# Binder mutations against an Acinetobacter DUF1311 protein

The target was a DUF1311 domain-containing protein from Acinetobacter.

Target sequence: MKKFLISFLVSCPIIAYADYSTYFNKCSDESTGITSEILDCIGLEIDYQDDRLNKAYKKLQQQLTKSEKLKLRDEQRAWIKTRDRNVNQIYKTQDGTRADINGRSLYLELTMKQANKLERRIK

Starting minibinder sequence: MITFLDMLKEEYKKRGEKMPEIAYEEAKKIDKEIGGDIPMESRIEFMFIAKLLIKKVAKKLSQ

This is the structural model for those sequences.
Amino acid sequence: MKKFLISFLVSCPIIAYADYSTYFNKCSDESTGITSEILDCIGLEIDYQDDRLNKAYKKLQQQLTKSEKLKLRDEQRAWIKTRDRNVNQIYKTQDGTRADINGRSLYLELTMKQANKLERRIK
Amino acid sequence: MITFLDMLKEEYKKRGEKMPEIAYEEAKKIDKEIGGDIPMESRIEFMFIAKLLIKKVAKKLSQ
């Protein structure tokens, strides 16, 4: 059994979980399970994490040489294509409100994790 | 691999609460239904479900 690999990928949820905004934690705590509430919480957190990622990208660029900036740009473009492909796969394989929740949730989680990754690179 | 029970334990821990037996038993039932592995795209959905379960259990115990 490959527990240590699975535990490593899965057992870091507290740190990753702590990287959502306090608003998102409160919004999800107060939810009554209505789909529109869930989608509203996720949508506002997407806006936060998109902004967070953009800020991290700009700040990291300020610390880089011209060639390193081009490499970062190419890495980010490739990451966007991969994120959007994975999210589109959800919409291709699921329907209705389930697809909306899962597709936007995947977008959110991937974007939050990328923001973490870029922030860790900032000196 | 993340089970629903793992997720629910984390939610109780964040709240500083001890998990009641009824919540533990419900989590085991849910894990049996989903196969004990929450897909990455469903983690946020199950986080909402875990938070609702905590509220539902608290209401039941207050009756």

All structures and effects on binding were computational calls from a predicted interface, not measurements.

## Helix 1 and the ends of helix 3

For the I2V/K14E mutant, the prediction was far weaker binding than the starting design. Binder Ile2 had no regular partner, while Lys14 lay against target Tyr17. The mutant could not be placed reliably, leaving the cause unclear, and the starting design remained the parent sequence.

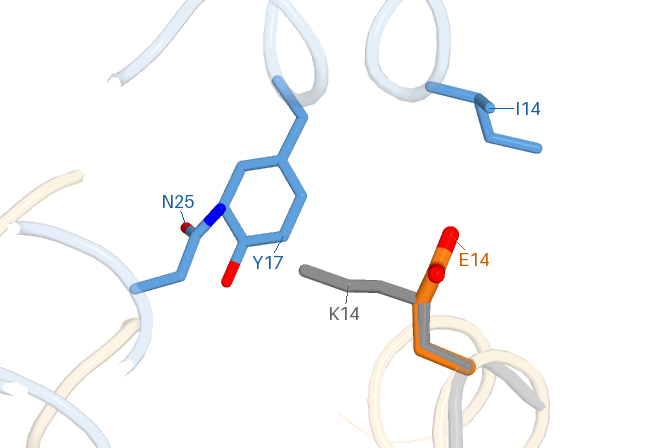
K14E overlaid on the parent pose, with the old side chain gray, the new orange, and target Ile14, Tyr17 and Asn25 blue. In every panel, a dashed line is a polar contact in that particular model; the text follows the consensus of the predictions, so the two can differ.

Once R43L/L52V was in the sequence, predicted affinity was far lower. Binder Arg43 had formed a salt bridge with target Glu109, despite the like charge of Lys113 nearby, and binder Leu52 had covered target Thr32 and Gly33. No dependable pose emerged. Losing the charge, shortening the leucine, or both may have been responsible.

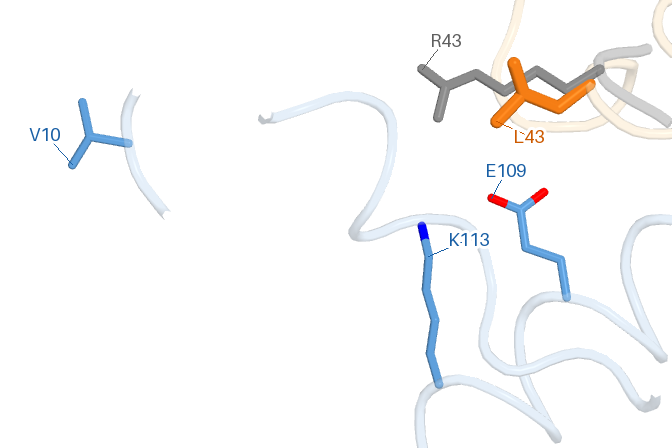
R43L beside target Glu109 and Lys113.

The E10A mutant was predicted to bind worse. Binder Glu10, in helix 1, had made no lasting contact, yet alanine left the placement uncertain. The contacts did not explain this.

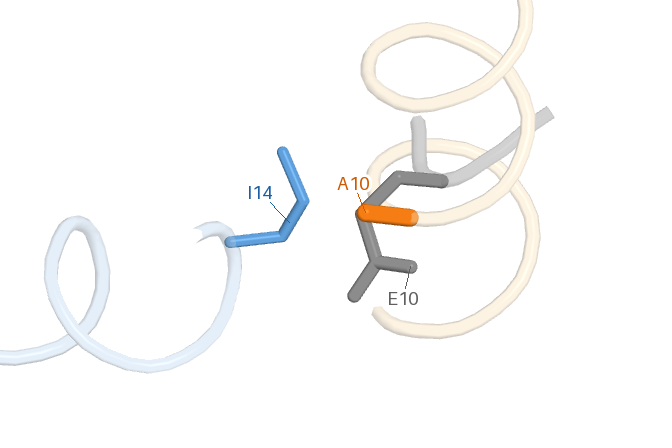
E10A near target Ile14.

## Along helix 3

For M1Y/E45W, the computed result was better binding. Binder position 1 stayed off the target. In helix 3, Glu45 gave up a salt bridge to target Arg98, and the tryptophan settled against target Ile38 and Ile101. Covering these hydrophobic side chains plausibly outweighed the lost ion pair, although neither mutation was tested alone. Both entered the parent sequence.

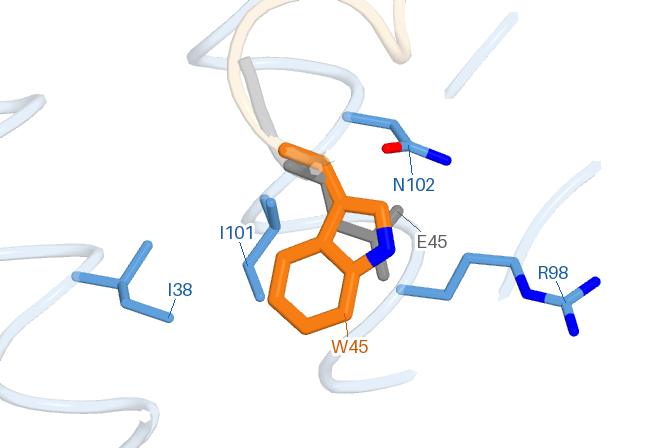
E45W among target Ile38, Arg98, Ile101 and Asn102.

With E10I/L52N in place, predicted affinity was about the same. Binder Ile10 grazed target Tyr17, and Asn52 kept the leucine's contact with target Thr32 but not Gly33. Binder Trp45 traded target Ile38 for Asn102. Position 52 seemed to tolerate a polar side chain in this pairing, but neither mutation was kept.

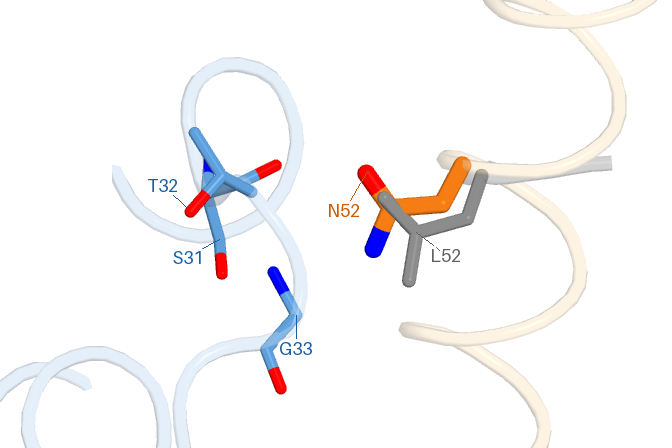
L52N beside target Ser31, Thr32 and Gly33.

The Y1M/M40I/E41F/R43P mutant was expected to bind worse. Binder position 40 lost target Leu106, and Phe41 only brushed target Asn102, where glutamate had rested on Ile90, Asn102 and Leu106. Binder Pro43 lost the salt bridge to target Glu109, Trp45 left target Ile38, and position 1 still made no contact. Proline can also strain a helix, but no single mutation could be blamed.

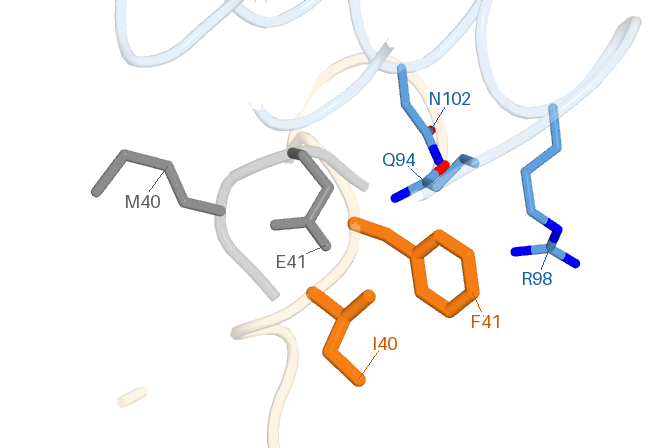
E41F and M40I near target Gln94, Arg98 and Asn102, with the parent overlaid on the mutant pose.

For E41S/F48D, the call was far weaker predicted binding. Binder Phe48 had nestled among target Ser28, Ser31, Ile38 and Cys41, and the mutant had no reliable placement. Burying aspartate's charge there would probably be costly, and serine may have been too short to reach the partners of binder Glu41.

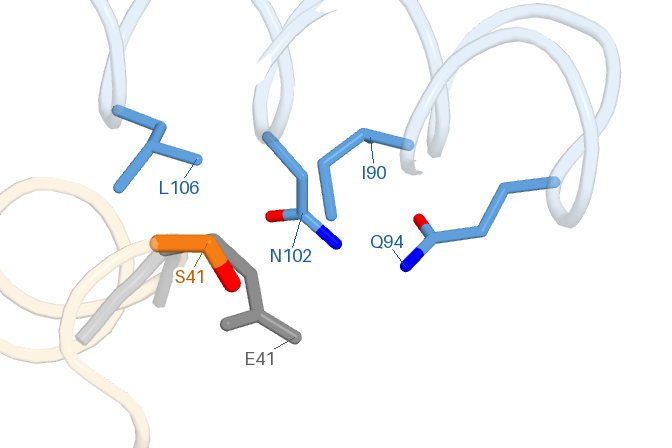
E41S overlaid on the parent pose, with target Ile90, Gln94, Asn102 and Leu106.

## The N-terminal region and position 45

Once E10Q/K14E/W45F/K56E was introduced, predicted affinity was higher. Binder Phe45 kept target Ile38 and Ile101 and added Arg98, suggesting that the smaller ring fitted well. Binder Gln10 skimmed target Ile15, and Lys51 gained a hydrogen bond to the backbone of target Asn25. Binder positions 14 and 56 had no consistent partners before or after. All four mutations joined the parent sequence, their separate contributions unresolved.

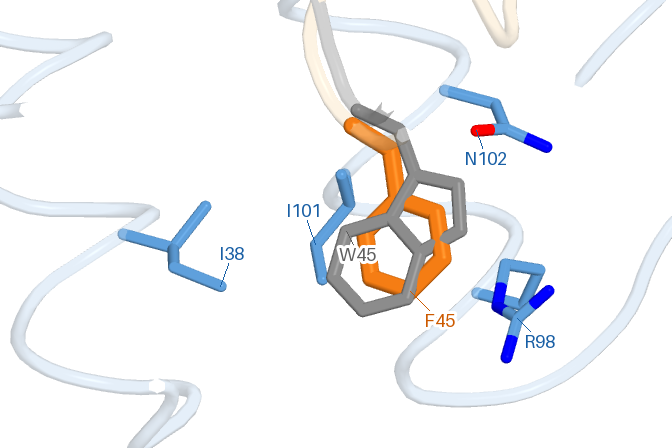
W45F among target Ile38, Arg98, Ile101 and Asn102.

The Y1L/Q10M mutant was modelled as a weaker binder. Position 1 remained out of contact, while binder Met10 leaned on target Ile14 instead of grazing Ile15. Elsewhere, binder Glu41 lost a hydrogen bond to target Gln94. That loss, or removal of glutamine's amide, may have outweighed the new hydrophobic contact.

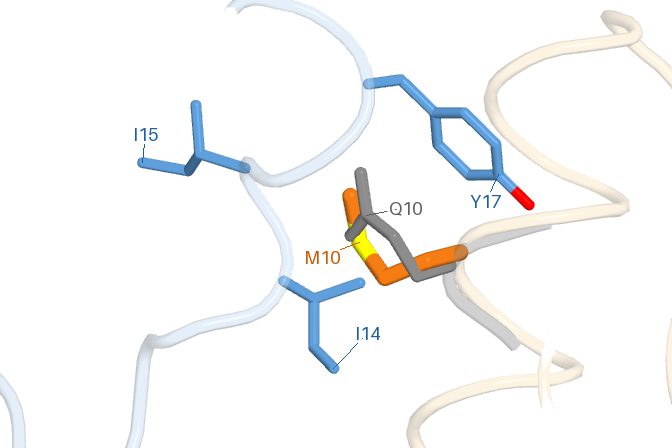
Q10M beside target Ile14, Ile15 and Tyr17.

For R43K/F45Q, the prediction was much poorer binding. Binder Lys43 preserved the salt bridge to target Glu109, but Gln45 retained only target Ile101, losing Ile38 and Arg98. Binder Met40 also left target Glu109, and Glu41 lost its bond to target Gln94. Replacing a ring with a polar amide on a hydrophobic patch seemed the likelier cause, though it was not isolated.

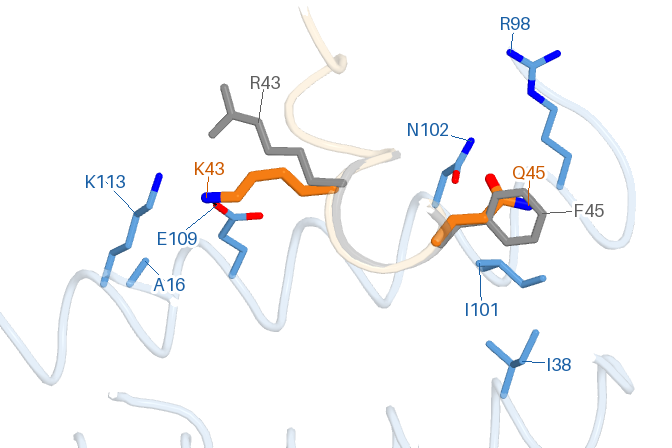
R43K and F45Q with target Ile38, Arg98, Ile101, Glu109 and Lys113.

With F45W alone in the sequence, predicted affinity fell sharply. The pose shifted, tryptophan held target Ile101 without Ile38 or Arg98, and binder Glu41 lost its bond to target Gln94. Although tryptophan had been part of an earlier gain over glutamate, this direct comparison favored phenylalanine, probably because the bulkier ring fitted less well.

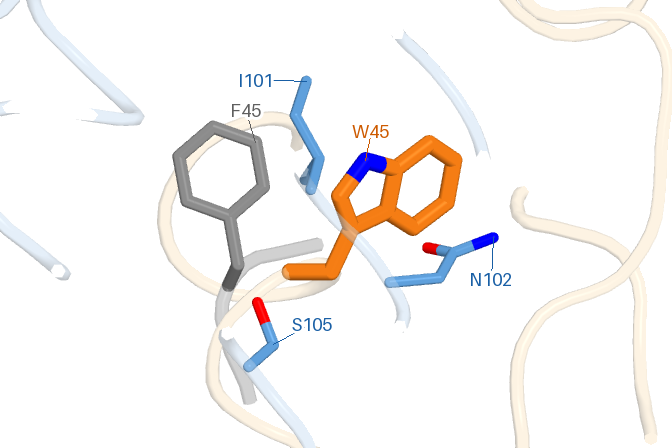
F45W near target Ile101, Asn102 and Ser105, with the parent overlaid on the mutant pose.

The I2V mutant was predicted to bind better and became the parent sequence. In the binder's N-terminal loop, valine rested against target Ile14, which isoleucine had only grazed. Binder Gln10 gained a hydrogen bond to that residue's backbone, and binder Glu14 and Met47 reached target Tyr17 and Ile15, respectively, although binder Arg43 lost its salt bridge. The smaller side chain may have let this region settle closer. I2V and K14E had fared badly together in the starting design, so their effect apparently depended on the surrounding sequence.

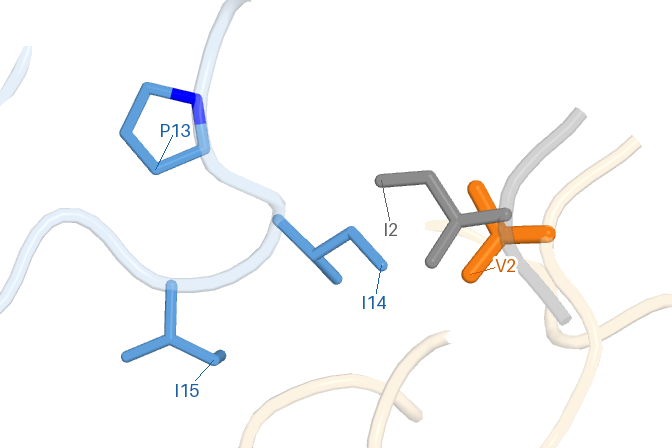
I2V beside target Pro13, Ile14 and Ile15.

## The target-facing sides of helices 3 and 1

For K51R, the computed result was far weaker binding. Arginine kept lysine's hydrogen bond to target Ser28 and salt bridge to Asp29, and added a bond to Asn25, but lost Tyr17. Binder Val2 and Met7 also came away from target Ile14, and Met7 from target Ile15. Accommodating the larger charged group may have disturbed that packing.

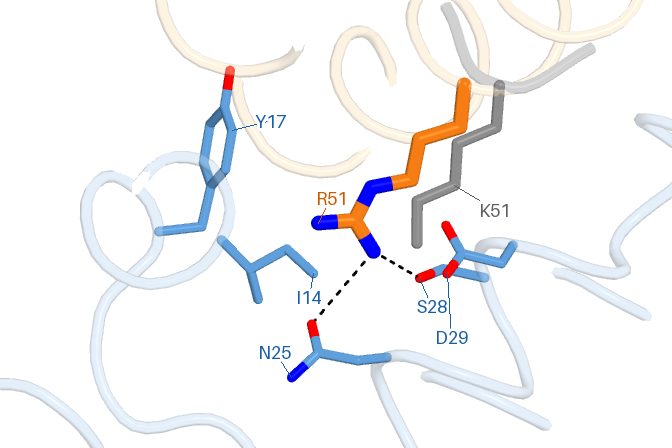
K51R among target Tyr17, Asn25, Ser28 and Asp29.

Once I44A was in the sequence, predicted affinity was far lower. Binder Ile44 had fitted among target Ile42, Ser105 and Leu108, and the mutant could not be positioned with confidence. A lone methyl group probably left this largely hydrophobic site underfilled.

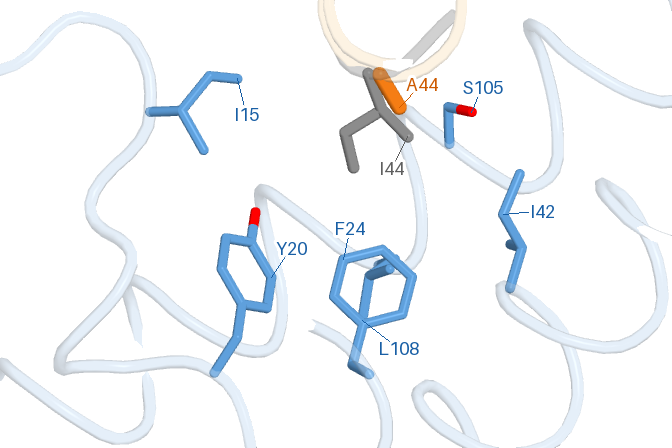
I44A overlaid on the parent pose, with target Ile42, Ser105 and Leu108.

The F48A mutant was expected to bind far worse. The binder's ring had touched target Phe24, Ser28, Ser31, Ile38 and Cys41, and no trustworthy pose remained without it. Because alanine added no charge, this suggested that the ring's bulk and packing mattered in themselves.

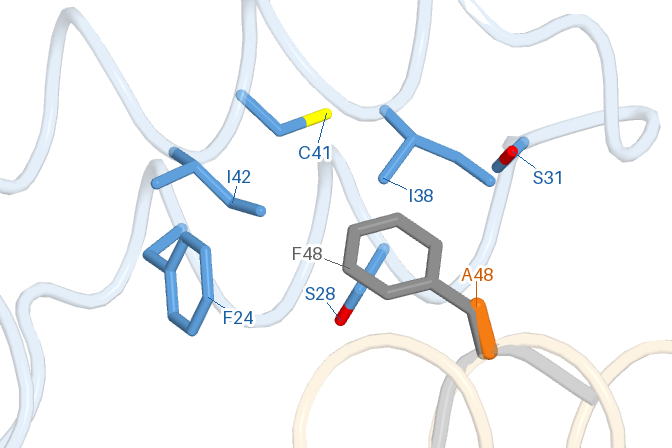
F48A overlaid on the parent pose, with target Phe24, Ser28, Ser31, Ile38 and Cys41.

For E41L/L52A, the prediction was a large loss of binding. Binder Leu41 kept target Ile90 and exchanged Asn102 for Leu106, but could not hydrogen-bond to Gln94. Binder Ala52 still met target Thr32. Binder Met7 lost target Ile14 and Ile15, and Gln10 lost its bond to target Ile14. The missing polar group at position 41 was a plausible cause, but L52A could have contributed.

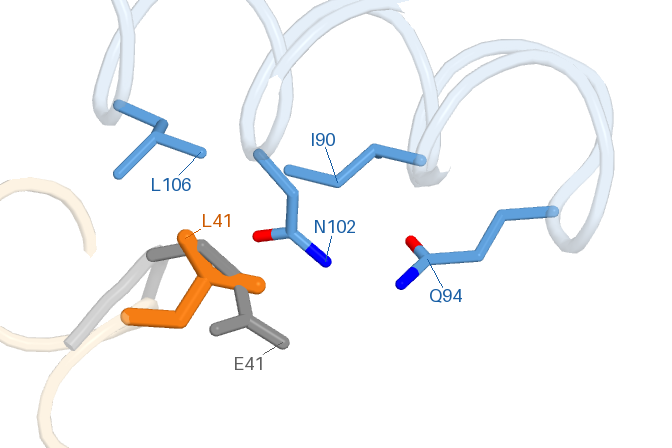
E41L among target Ile90, Gln94, Asn102 and Leu106.

With I44E/K55Q in place, predicted affinity dropped steeply. The mutant's placement was unresolved. Glutamate would bring a charge against target Ile42 and Leu108, probably a poor match. Binder Lys55 had hydrogen-bonded to the backbone of target Asp29 and Ser31, so its replacement may have added to the cost.

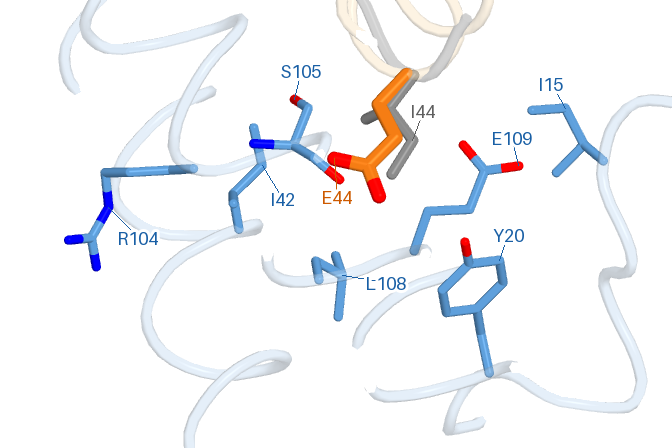
I44E overlaid on the parent pose, with target Ile42, Ser105, Leu108 and Glu109.

The Q10E mutant was predicted to bind worse. Binder Gln10 had lain against target Pro13 and Ile14 and hydrogen-bonded to the backbone of Ile14 and Ile15. Glutamate kept none of this, and binder Val2 and Met7 lost their packing, although Arg43 regained its salt bridge to target Glu109. Glutamine can both donate and accept hydrogen bonds, which probably suited this backbone better than a charged acceptor.

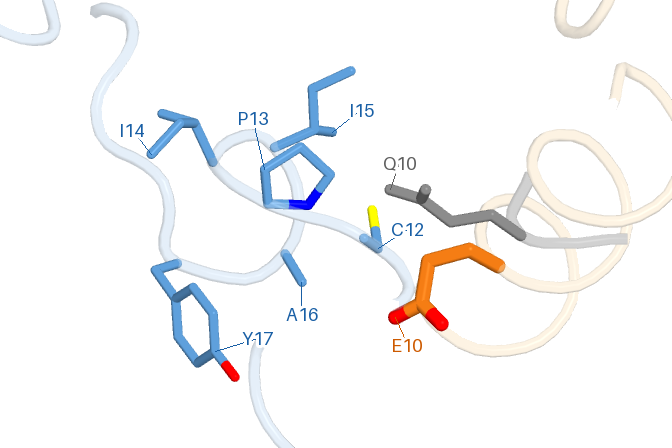
Q10E beside target Pro13, Ile14 and Ile15.

## The whole interface

The best design was the parent sequence established by I2V. It carried M1Y/I2V/E10Q/K14E/E45F/K56E and was predicted to bind far better than the starting design, in a confidently modelled pose.

Final sequence: YVTFLDMLKQEYKERGEKMPEIAYEEAKKIDKEIGGDIPMESRIFFMFIAKLLIKEVAKKLSQ

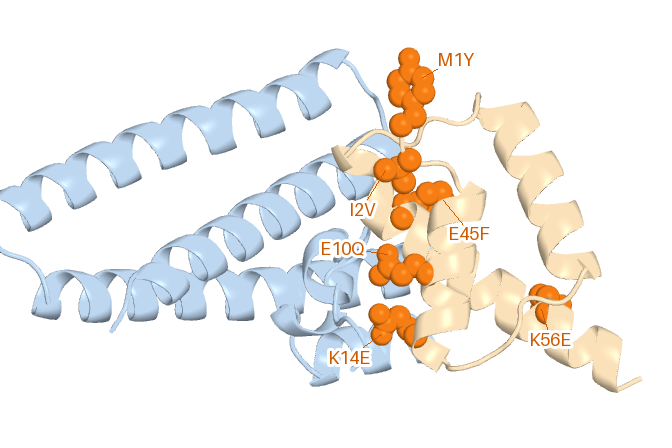
The final complex, with the target pale blue, the binder pale orange, and side chains that differ from the start as orange spheres.

The predictions favored a hydrophobic face on binder helix 3: Ile44 against target Ile42 and Leu108, Phe45 against target Ile38 and Ile101, and Phe48 against target Phe24, Ile38 and Cys41. Beside these, they preferred lysine at binder position 51, facing target Ser28 and Asp29. Binder Glu41 and Lys55 supplied flanking hydrogen bonds, though neither was tested alone. Along target Pro13 to Ile15, they favored a compact valine at binder position 2 and a neutral amide at 10, with Met7 packing alongside.

The predictions argued against alanine at binder positions 44 and 48, tryptophan in place of Phe45, arginine at 51, and glutamate in place of Gln10. Combined mutants also suggested avoiding acidic residues at 44 and 48 and a polar side chain at 45.